The binder covered a surface on a Staphylococcus bacteriocin made up of two parts: a largely hydrophobic helical stretch near the N terminus, and a set of strands and loops presenting aromatic, aliphatic and acidic side chains. All structures and effects on binding below are a prediction model's presumably reasonable estimates, and none was measured.

Target sequence: MKKIIFSSVILSAGIFGLSYFSFSNAQNHILGGEENLDNYNGIKQSNTTDNIYTRAITSGYAGGGFWIRGTRGNLAISEYKHYKRQGKASVINNRGNFNDGGWRSKGVFSKARVKKTLTGNKAFYDYR

Starting minibinder, 83 residues: DSESKRNIIYFLMLREILRRVDDPKHQEELQEIMKKFRSADPKERKNYVKEAAKILKKDNPKAGRKLMKKFEEMLKMFAKEKQ

In the starting design, helix 1 of the binder laid Ile8, Phe11 and Leu12 against a patch that included target Ile92, Phe98 and Phe124, while binder Arg15 formed salt bridges with target Glu34 and Asp126. Helix 2 also met target Phe98, and helix 4 lay along the hydrophobic stretch. Each candidate was made from and compared with the baseline, the best design so far, beginning with this one.

## Candidate 1

The combination p.Arg19Leu + p.Gln27Asn + p.Phe78Trp was predicted to be severely damaging. In the baseline, binder Arg19 (helix 1) rested on target Ile30, which Gln27 (helix 2) only grazed, and binder Phe78 (helix 4) met target Ile10. The candidate could not be placed reliably on the target, so the effects of a lost charge, a shorter amide and a larger ring could not be separated.

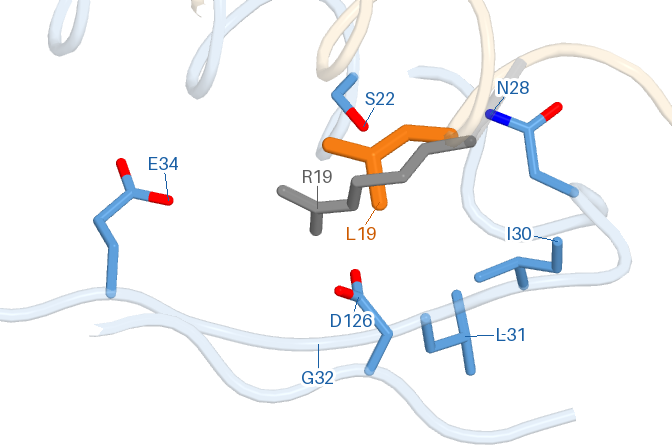
The p.Arg19Leu replacement is overlaid on the baseline pose, with the old side chain in gray, the new one in orange and target residues, including Ile30, Glu34 and Asp126, in blue. Only one of the repeated predictions is pictured each time, with dashes for its possible hydrogen bonds; some don't hold up in repeat predictions, and the text doesn't count them.

## Candidate 2

With p.Glu16Asp + p.Phe37His + p.Leu67Ile, the design ranked about the same, and the baseline stayed. The shorter Asp16 in helix 1 lost the hydrogen bond to target Ser22, and Ile67 in helix 4 gave up a marginal contact with target Leu18. Binder His37 in helix 2 kept a ring against target Phe98. The binder also shifted and shed some packing along the hydrophobic stretch, apparently at little net cost.

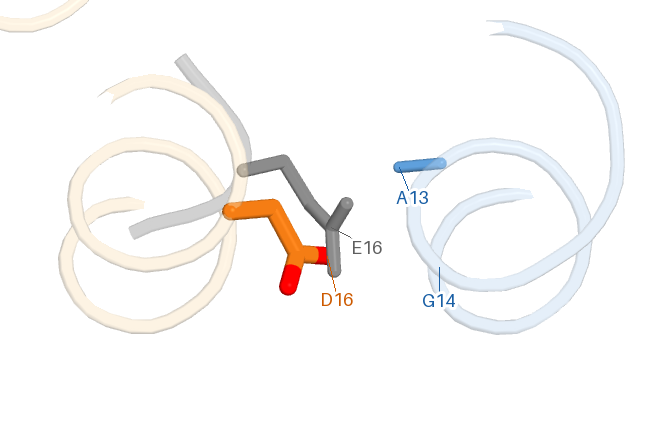
The p.Glu16Asp replacement is shown near target Ala13 and Gly14, with the old binder overlaid on the new pose.

## Candidate 3

The single replacement p.Glu16Ala was predicted to be tolerated, but was not retained. Alanine could not hydrogen-bond to target Ser22 and only brushed target Leu18. Since both aspartate and alanine had given up this bond without an evident penalty, it probably contributed little.

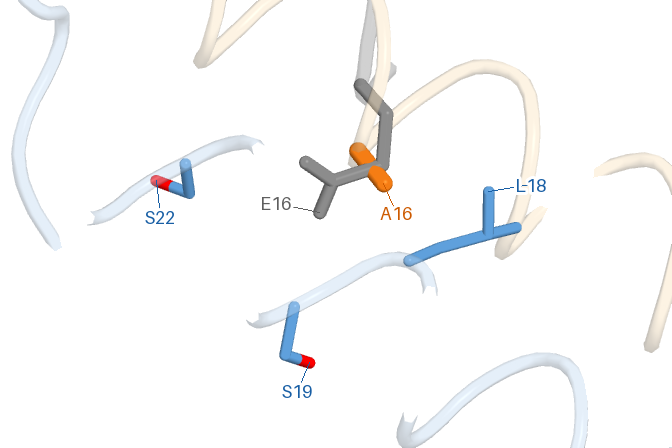
The p.Glu16Ala replacement is shown with target Leu18, Ser19 and Ser22.

## Candidate 4

Affinity was expected to stay much the same with p.Phe78Val, which was set aside. The smaller side chain in helix 4 no longer reached target Ile10, while binder Arg38 exchanged its hydrogen bond to target Asn99 for a salt bridge with Asp100. A large ring at position 78 therefore seemed dispensable.

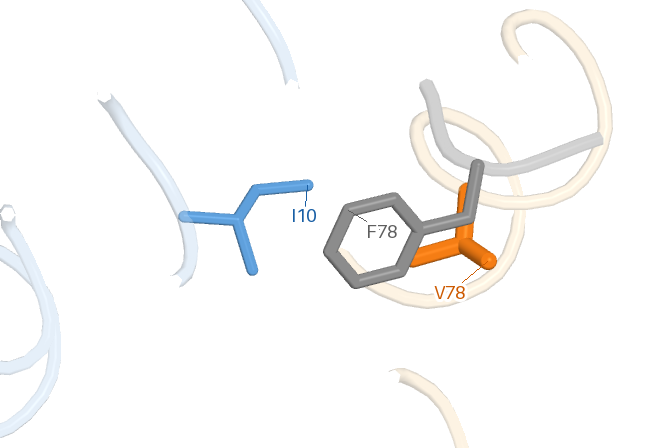
The p.Phe78Val replacement is shown beside target Ile10.

## Candidate 5

The pair p.Arg19Met + p.Arg38Tyr gave a far poorer predicted binder and was discarded. Binder Arg19 had lain against target Ile30, and Arg38 in helix 2 had packed against target Phe98 and Asn99 while hydrogen-bonding to the latter. No dependable binding arrangement emerged. Removal of Arg19 was shared with candidate 1, which cast suspicion on that loss, although neither candidate isolated it.

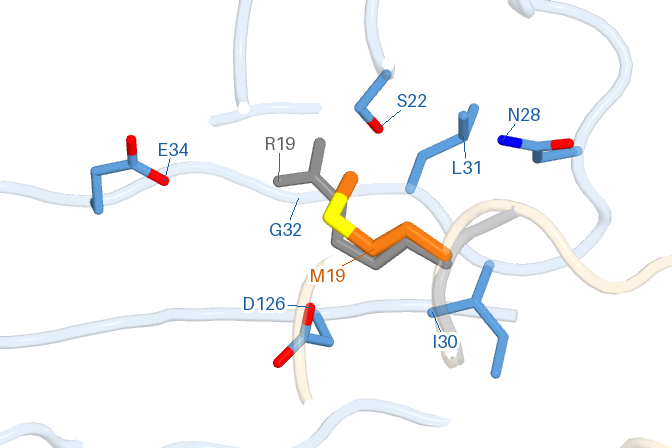
The p.Arg19Met replacement is overlaid on the baseline pose among target residues including Ile30, Glu34 and Asp126.

## Candidate 6

On its own, p.Arg38Phe was expected to reduce affinity, so arginine stayed. The model again failed to settle on a binding position, leaving the new contacts unknown. Arginine offers both a flexible stem for packing and a charged, hydrogen-bonding tip. The results with phenylalanine and tyrosine suggested that a rigid ring was a poor substitute beside target Phe98 and Asn99.

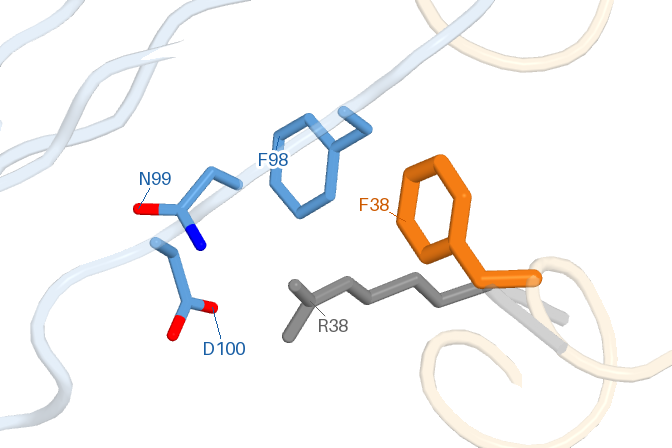
The p.Arg38Phe replacement is shown with target Phe98, Asn99 and Asp100.

## Candidate 7

The replacement p.Asp22Ala was predicted to be highly advantageous, and this candidate became the baseline. In the loop after helix 1, aspartate had only skimmed target Gln27, Asn28 and His29, whereas alanine packed against His29. Binder Arg19 gained a backbone-to-backbone hydrogen bond with the same histidine, and binder Ile9 and Met13 reached target Phe21. Removing a carboxylate, which is costly to bury without a partner, may have let the target loop lie closer.

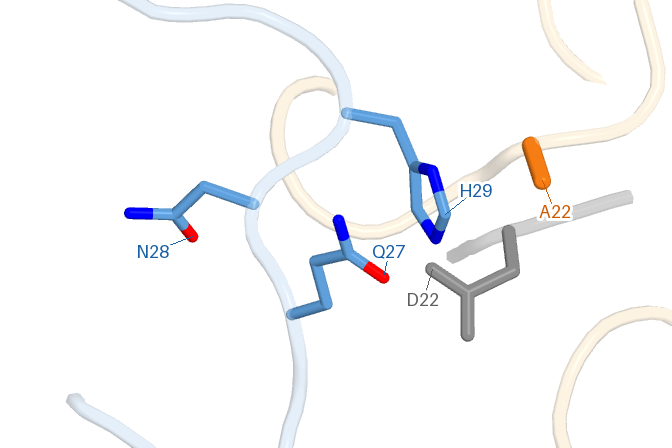
The p.Asp22Ala replacement is shown with target Gln27, Asn28 and His29.

## Candidate 8

The design carrying p.Ser4Pro + p.Gln27Met + p.Lys80Arg ranked far worse and was dropped. It adopted a different pose. Binder Pro4 still met target Arg95, but position 27 moved from faint contacts with target Ile30 and Arg128 onto Phe23, and position 80 in helix 4 lost its slight touch on target Lys3. Proline may have altered the start of helix 1, or methionine may have favored another hydrophobic site, but no single cause was isolated.

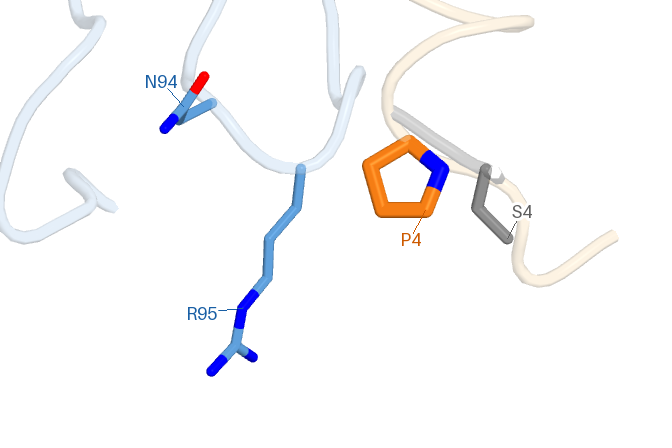
The p.Ser4Pro replacement is shown near target Asn94 and Arg95, with the old binder overlaid on the new pose.

## Candidate 9

Predicted binding was essentially unchanged by p.Lys66Gln, and the baseline stood. Glutamine in helix 4 lay against target Phe23 just as lysine had. That contact presumably relied on the methylene groups common to both side chains more than on the positive charge.

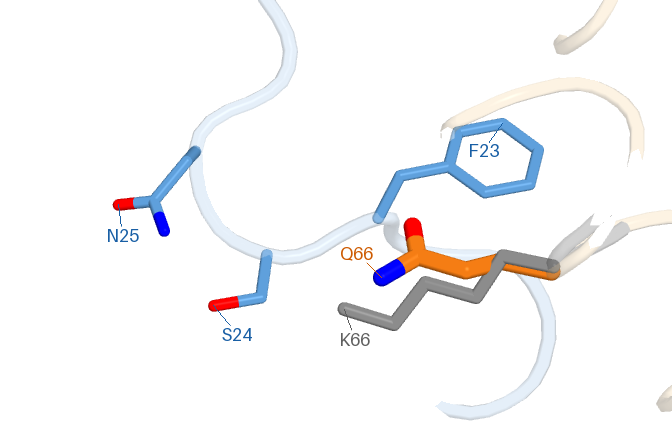
The p.Lys66Gln replacement is shown with target Phe23, Ser24 and Asn25.

## Candidate 10

Together, p.Met13Ile + p.Leu18Ser + p.Lys66Gln were expected to enhance affinity, and all three entered the baseline. Binder Ile13 and Gln66 preserved the packing against target Phe21 and Phe23, respectively. Position 18 in helix 1 traded hydrophobic contact with target Ile30 for a hydrogen bond to Trp103. Binder Arg19 gave up its backbone bonds to target His29 and Ile30 and formed a salt bridge with Asp126, while binder Ala22 left His29. Because p.Lys66Gln alone had been neutral, the gain probably involved helix 1, though it could not be assigned to either replacement there.

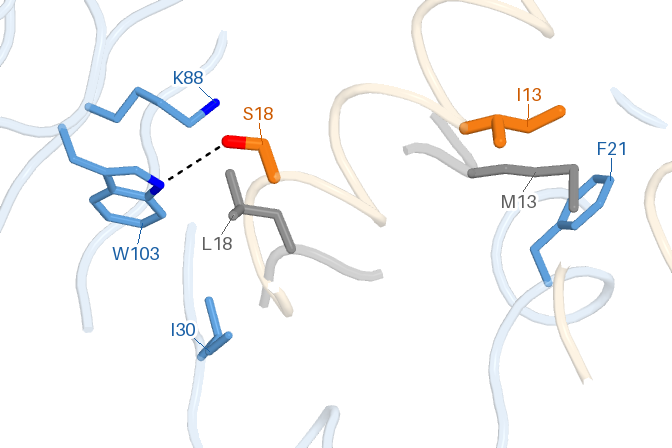
The p.Leu18Ser and p.Met13Ile replacements are shown with target Phe21, Ile30, Lys88 and Trp103.

## Candidate 11

A weaker binder was expected from p.Lys5Trp + p.Gln83Thr, and neither was kept. Lys5 in helix 1 had hydrogen-bonded to target Ser8 and leaned on Leu11, whereas tryptophan lay against target Phe6 and Ile10. The binder's terminal residue lost a glancing contact with target Lys3. Binder Ile8 and Ile9 also lost packing, so the bulky indole may have gained its contacts at its neighbors' expense.

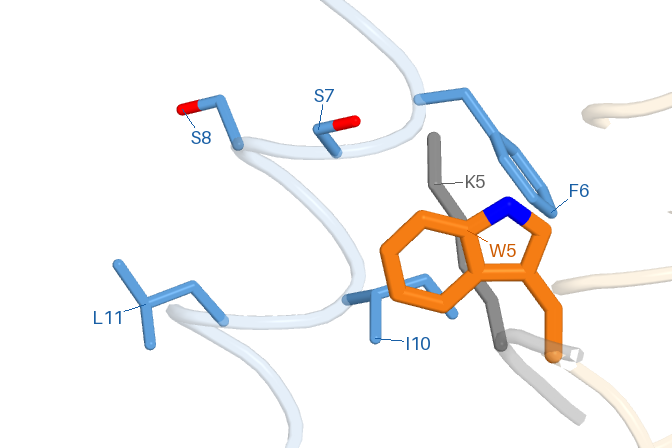
The p.Lys5Trp replacement is shown with target Phe6, Ser7, Ser8, Ile10 and Leu11.

## Candidate 12

In helix 4, p.Lys70Ile + p.Met74Lys was predicted to be damaging and was not adopted. Ile70 kept contact with target Phe21 but lost Phe23 and the hydrogen bonds that lysine had made to the target backbone at Tyr20 and Ser22. Binder Met74 had nestled against target Phe6 and Phe21, while Lys74 merely grazed target Gly14. Either the lost bonds or a charge facing a hydrophobic surface could have explained the decline.

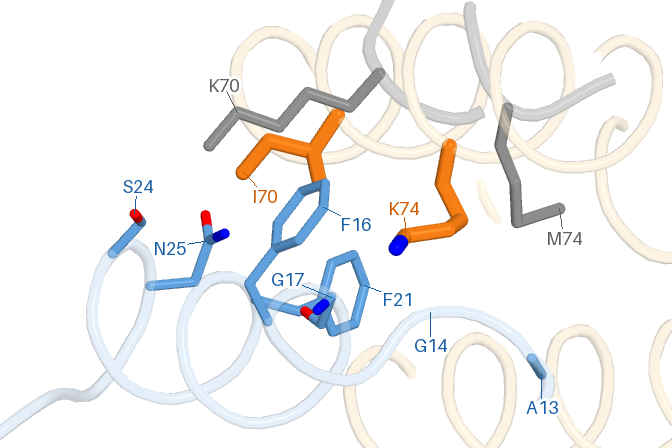
The p.Lys70Ile and p.Met74Lys replacements are shown among target residues including Gly14, Gly17 and Phe21.

## Candidate 13

The pair p.Phe37Met + p.Asn60Asp produced a better predicted binder, which became the baseline. Met37 in helix 2 packed against target Phe98 as phenylalanine had, and loop position 60 made no lasting target contact before or after. Binder Arg45 in helix 3 gained hydrogen bonds to target Asn97 and the Gly96 backbone, and binder Leu56 reached target Phe23, although helix 1 lost some contacts. Flexible methionine may have let the helices settle differently, but an indirect effect of Asp60 was also possible.

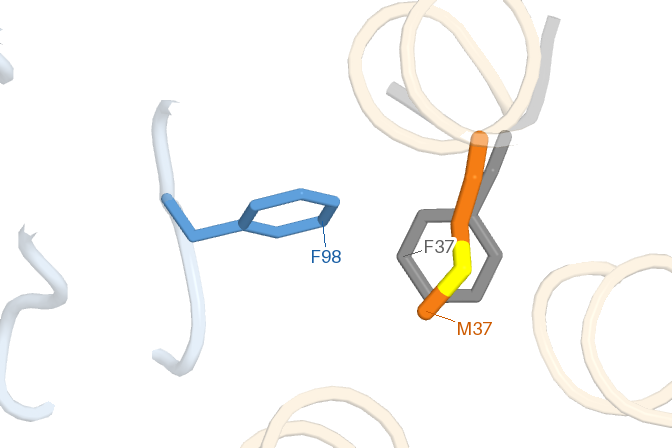
The p.Phe37Met replacement is shown beside target Phe98.

## Candidate 14

With p.Met74Arg alone, the design ranked worse, and methionine was retained. Arginine still touched target Phe21, but binder Leu56 and Ala63 came away from target Phe23. Taken with candidate 12, this suggested that a positive charge at position 74 suited the target's hydrophobic stretch poorly.

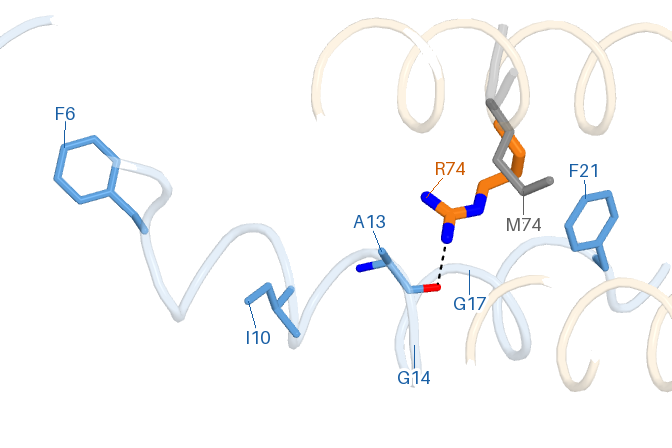
The p.Met74Arg replacement is shown among target residues including Phe6, Ile10 and Phe21.

## Candidate 15

The replacement p.Ala79Lys was predicted to be tolerated and left the baseline in place. Neither side chain at this helix 4 position engaged the target consistently, which probably explained why a charge was accepted. Elsewhere, binder Ile8 regained target Leu11, and binder Glu73 lost a hydrogen bond to target Tyr20.

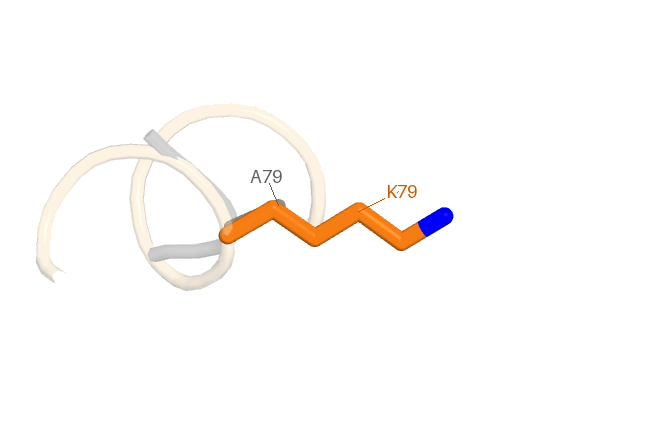
The p.Ala79Lys replacement is shown with no target residue near enough to be drawn.

## Candidate 16

No clear change in affinity was expected from p.Asn7Lys, and it was not carried forward. Asparagine in helix 1 had scarcely reached target Arg95 and Gly96, whereas lysine packed against Gly96 and hydrogen-bonded to Asn97. Binder Arg45 lost its bonds to target Gly96 and Asn97, so one donor appeared simply to have replaced another.

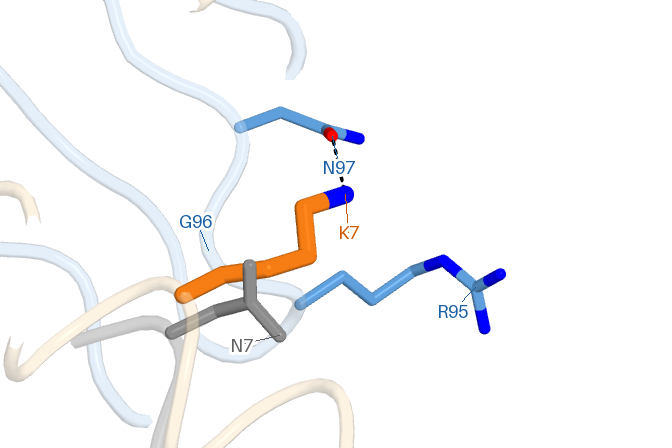
The p.Asn7Lys replacement is shown with target Arg95, Gly96 and Asn97.

## Candidate 17

The design with p.Lys70Leu ranked about level with the baseline and did not displace it. Lysine had packed against target Tyr20 and Phe21 and bonded to the Tyr20 backbone, while leucine settled on target Gly17 and Leu18. New hydrophobic packing may have offset the lost bond. This pointed toward position 74 as the likelier problem in candidate 12, although leucine and isoleucine need not behave alike.

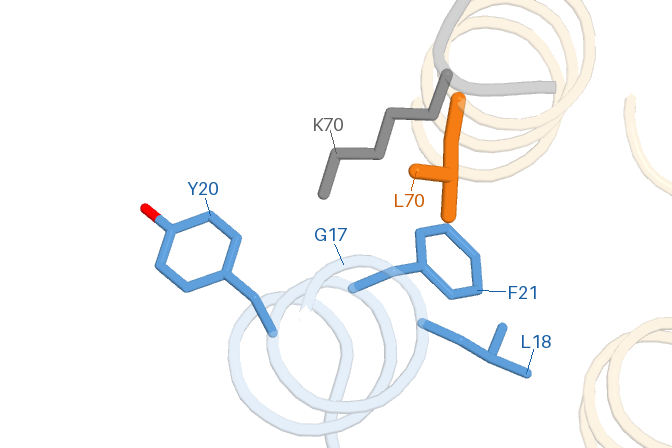
The p.Lys70Leu replacement is shown with target Gly17, Leu18, Tyr20 and Phe21.

## Final design and target preferences

Candidate 13 was the best design overall and was expected to be a much stronger binder than the starting design, with a confidently modelled interface. It carried p.Met13Ile + p.Leu18Ser + p.Asp22Ala + p.Phe37Met + p.Asn60Asp + p.Lys66Gln.

Final sequence: DSESKRNIIYFLILREISRRVADPKHQEELQEIMKKMRSADPKERKNYVKEAAKILKKDDPKAGRQLMKKFEEMLKMFAKEKQ

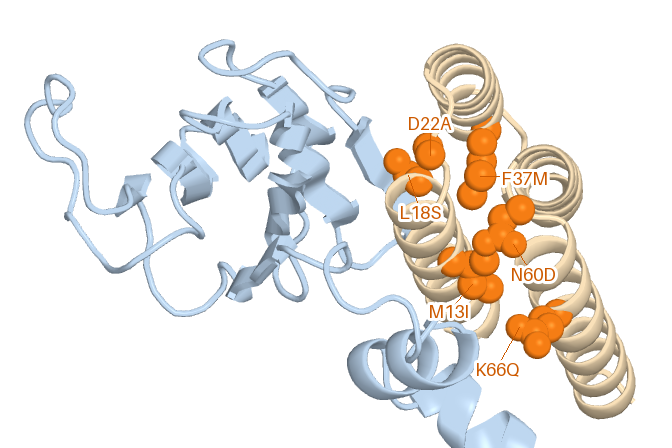
The whole final complex is shown with the target in pale blue, the binder in pale orange and the side chains that differ from the start as orange spheres.

The predictions favored hydrophobic coverage of both parts of the target surface. Binder Ile8, Phe11, Leu12, Met34 and Met37 covered the patch formed by target Ile92, Phe98 and Phe124, while binder Ile13, Leu56, Ala63, Leu67 and Met74 gathered around target Phe21 and Phe23. Polar contacts bordered these patches: binder Arg15 and Arg19 faced the acidic site of target Glu34 and Asp126, binder Ser18 bonded to target Trp103, and binder Arg38 and Arg45 met the target strand from Gly96 to Asn99. Many of these positions, including 11 and 15, were never varied, so their roles rested on modelled contacts alone.

Single replacements favored small, uncharged alanine over aspartate at binder position 22, arginine over an aromatic ring at 38, and methionine over a positive charge at 74. Combined replacements suggested, less firmly, keeping Arg19 and avoiding a bulky ring at 5. Positions 7, 16, 66, 70, 78 and 79 each accepted a single replacement without clear gain or loss. Added contacts brought no predicted benefit at positions 5 and 7, where they came with the loss of contacts that other binder residues already made.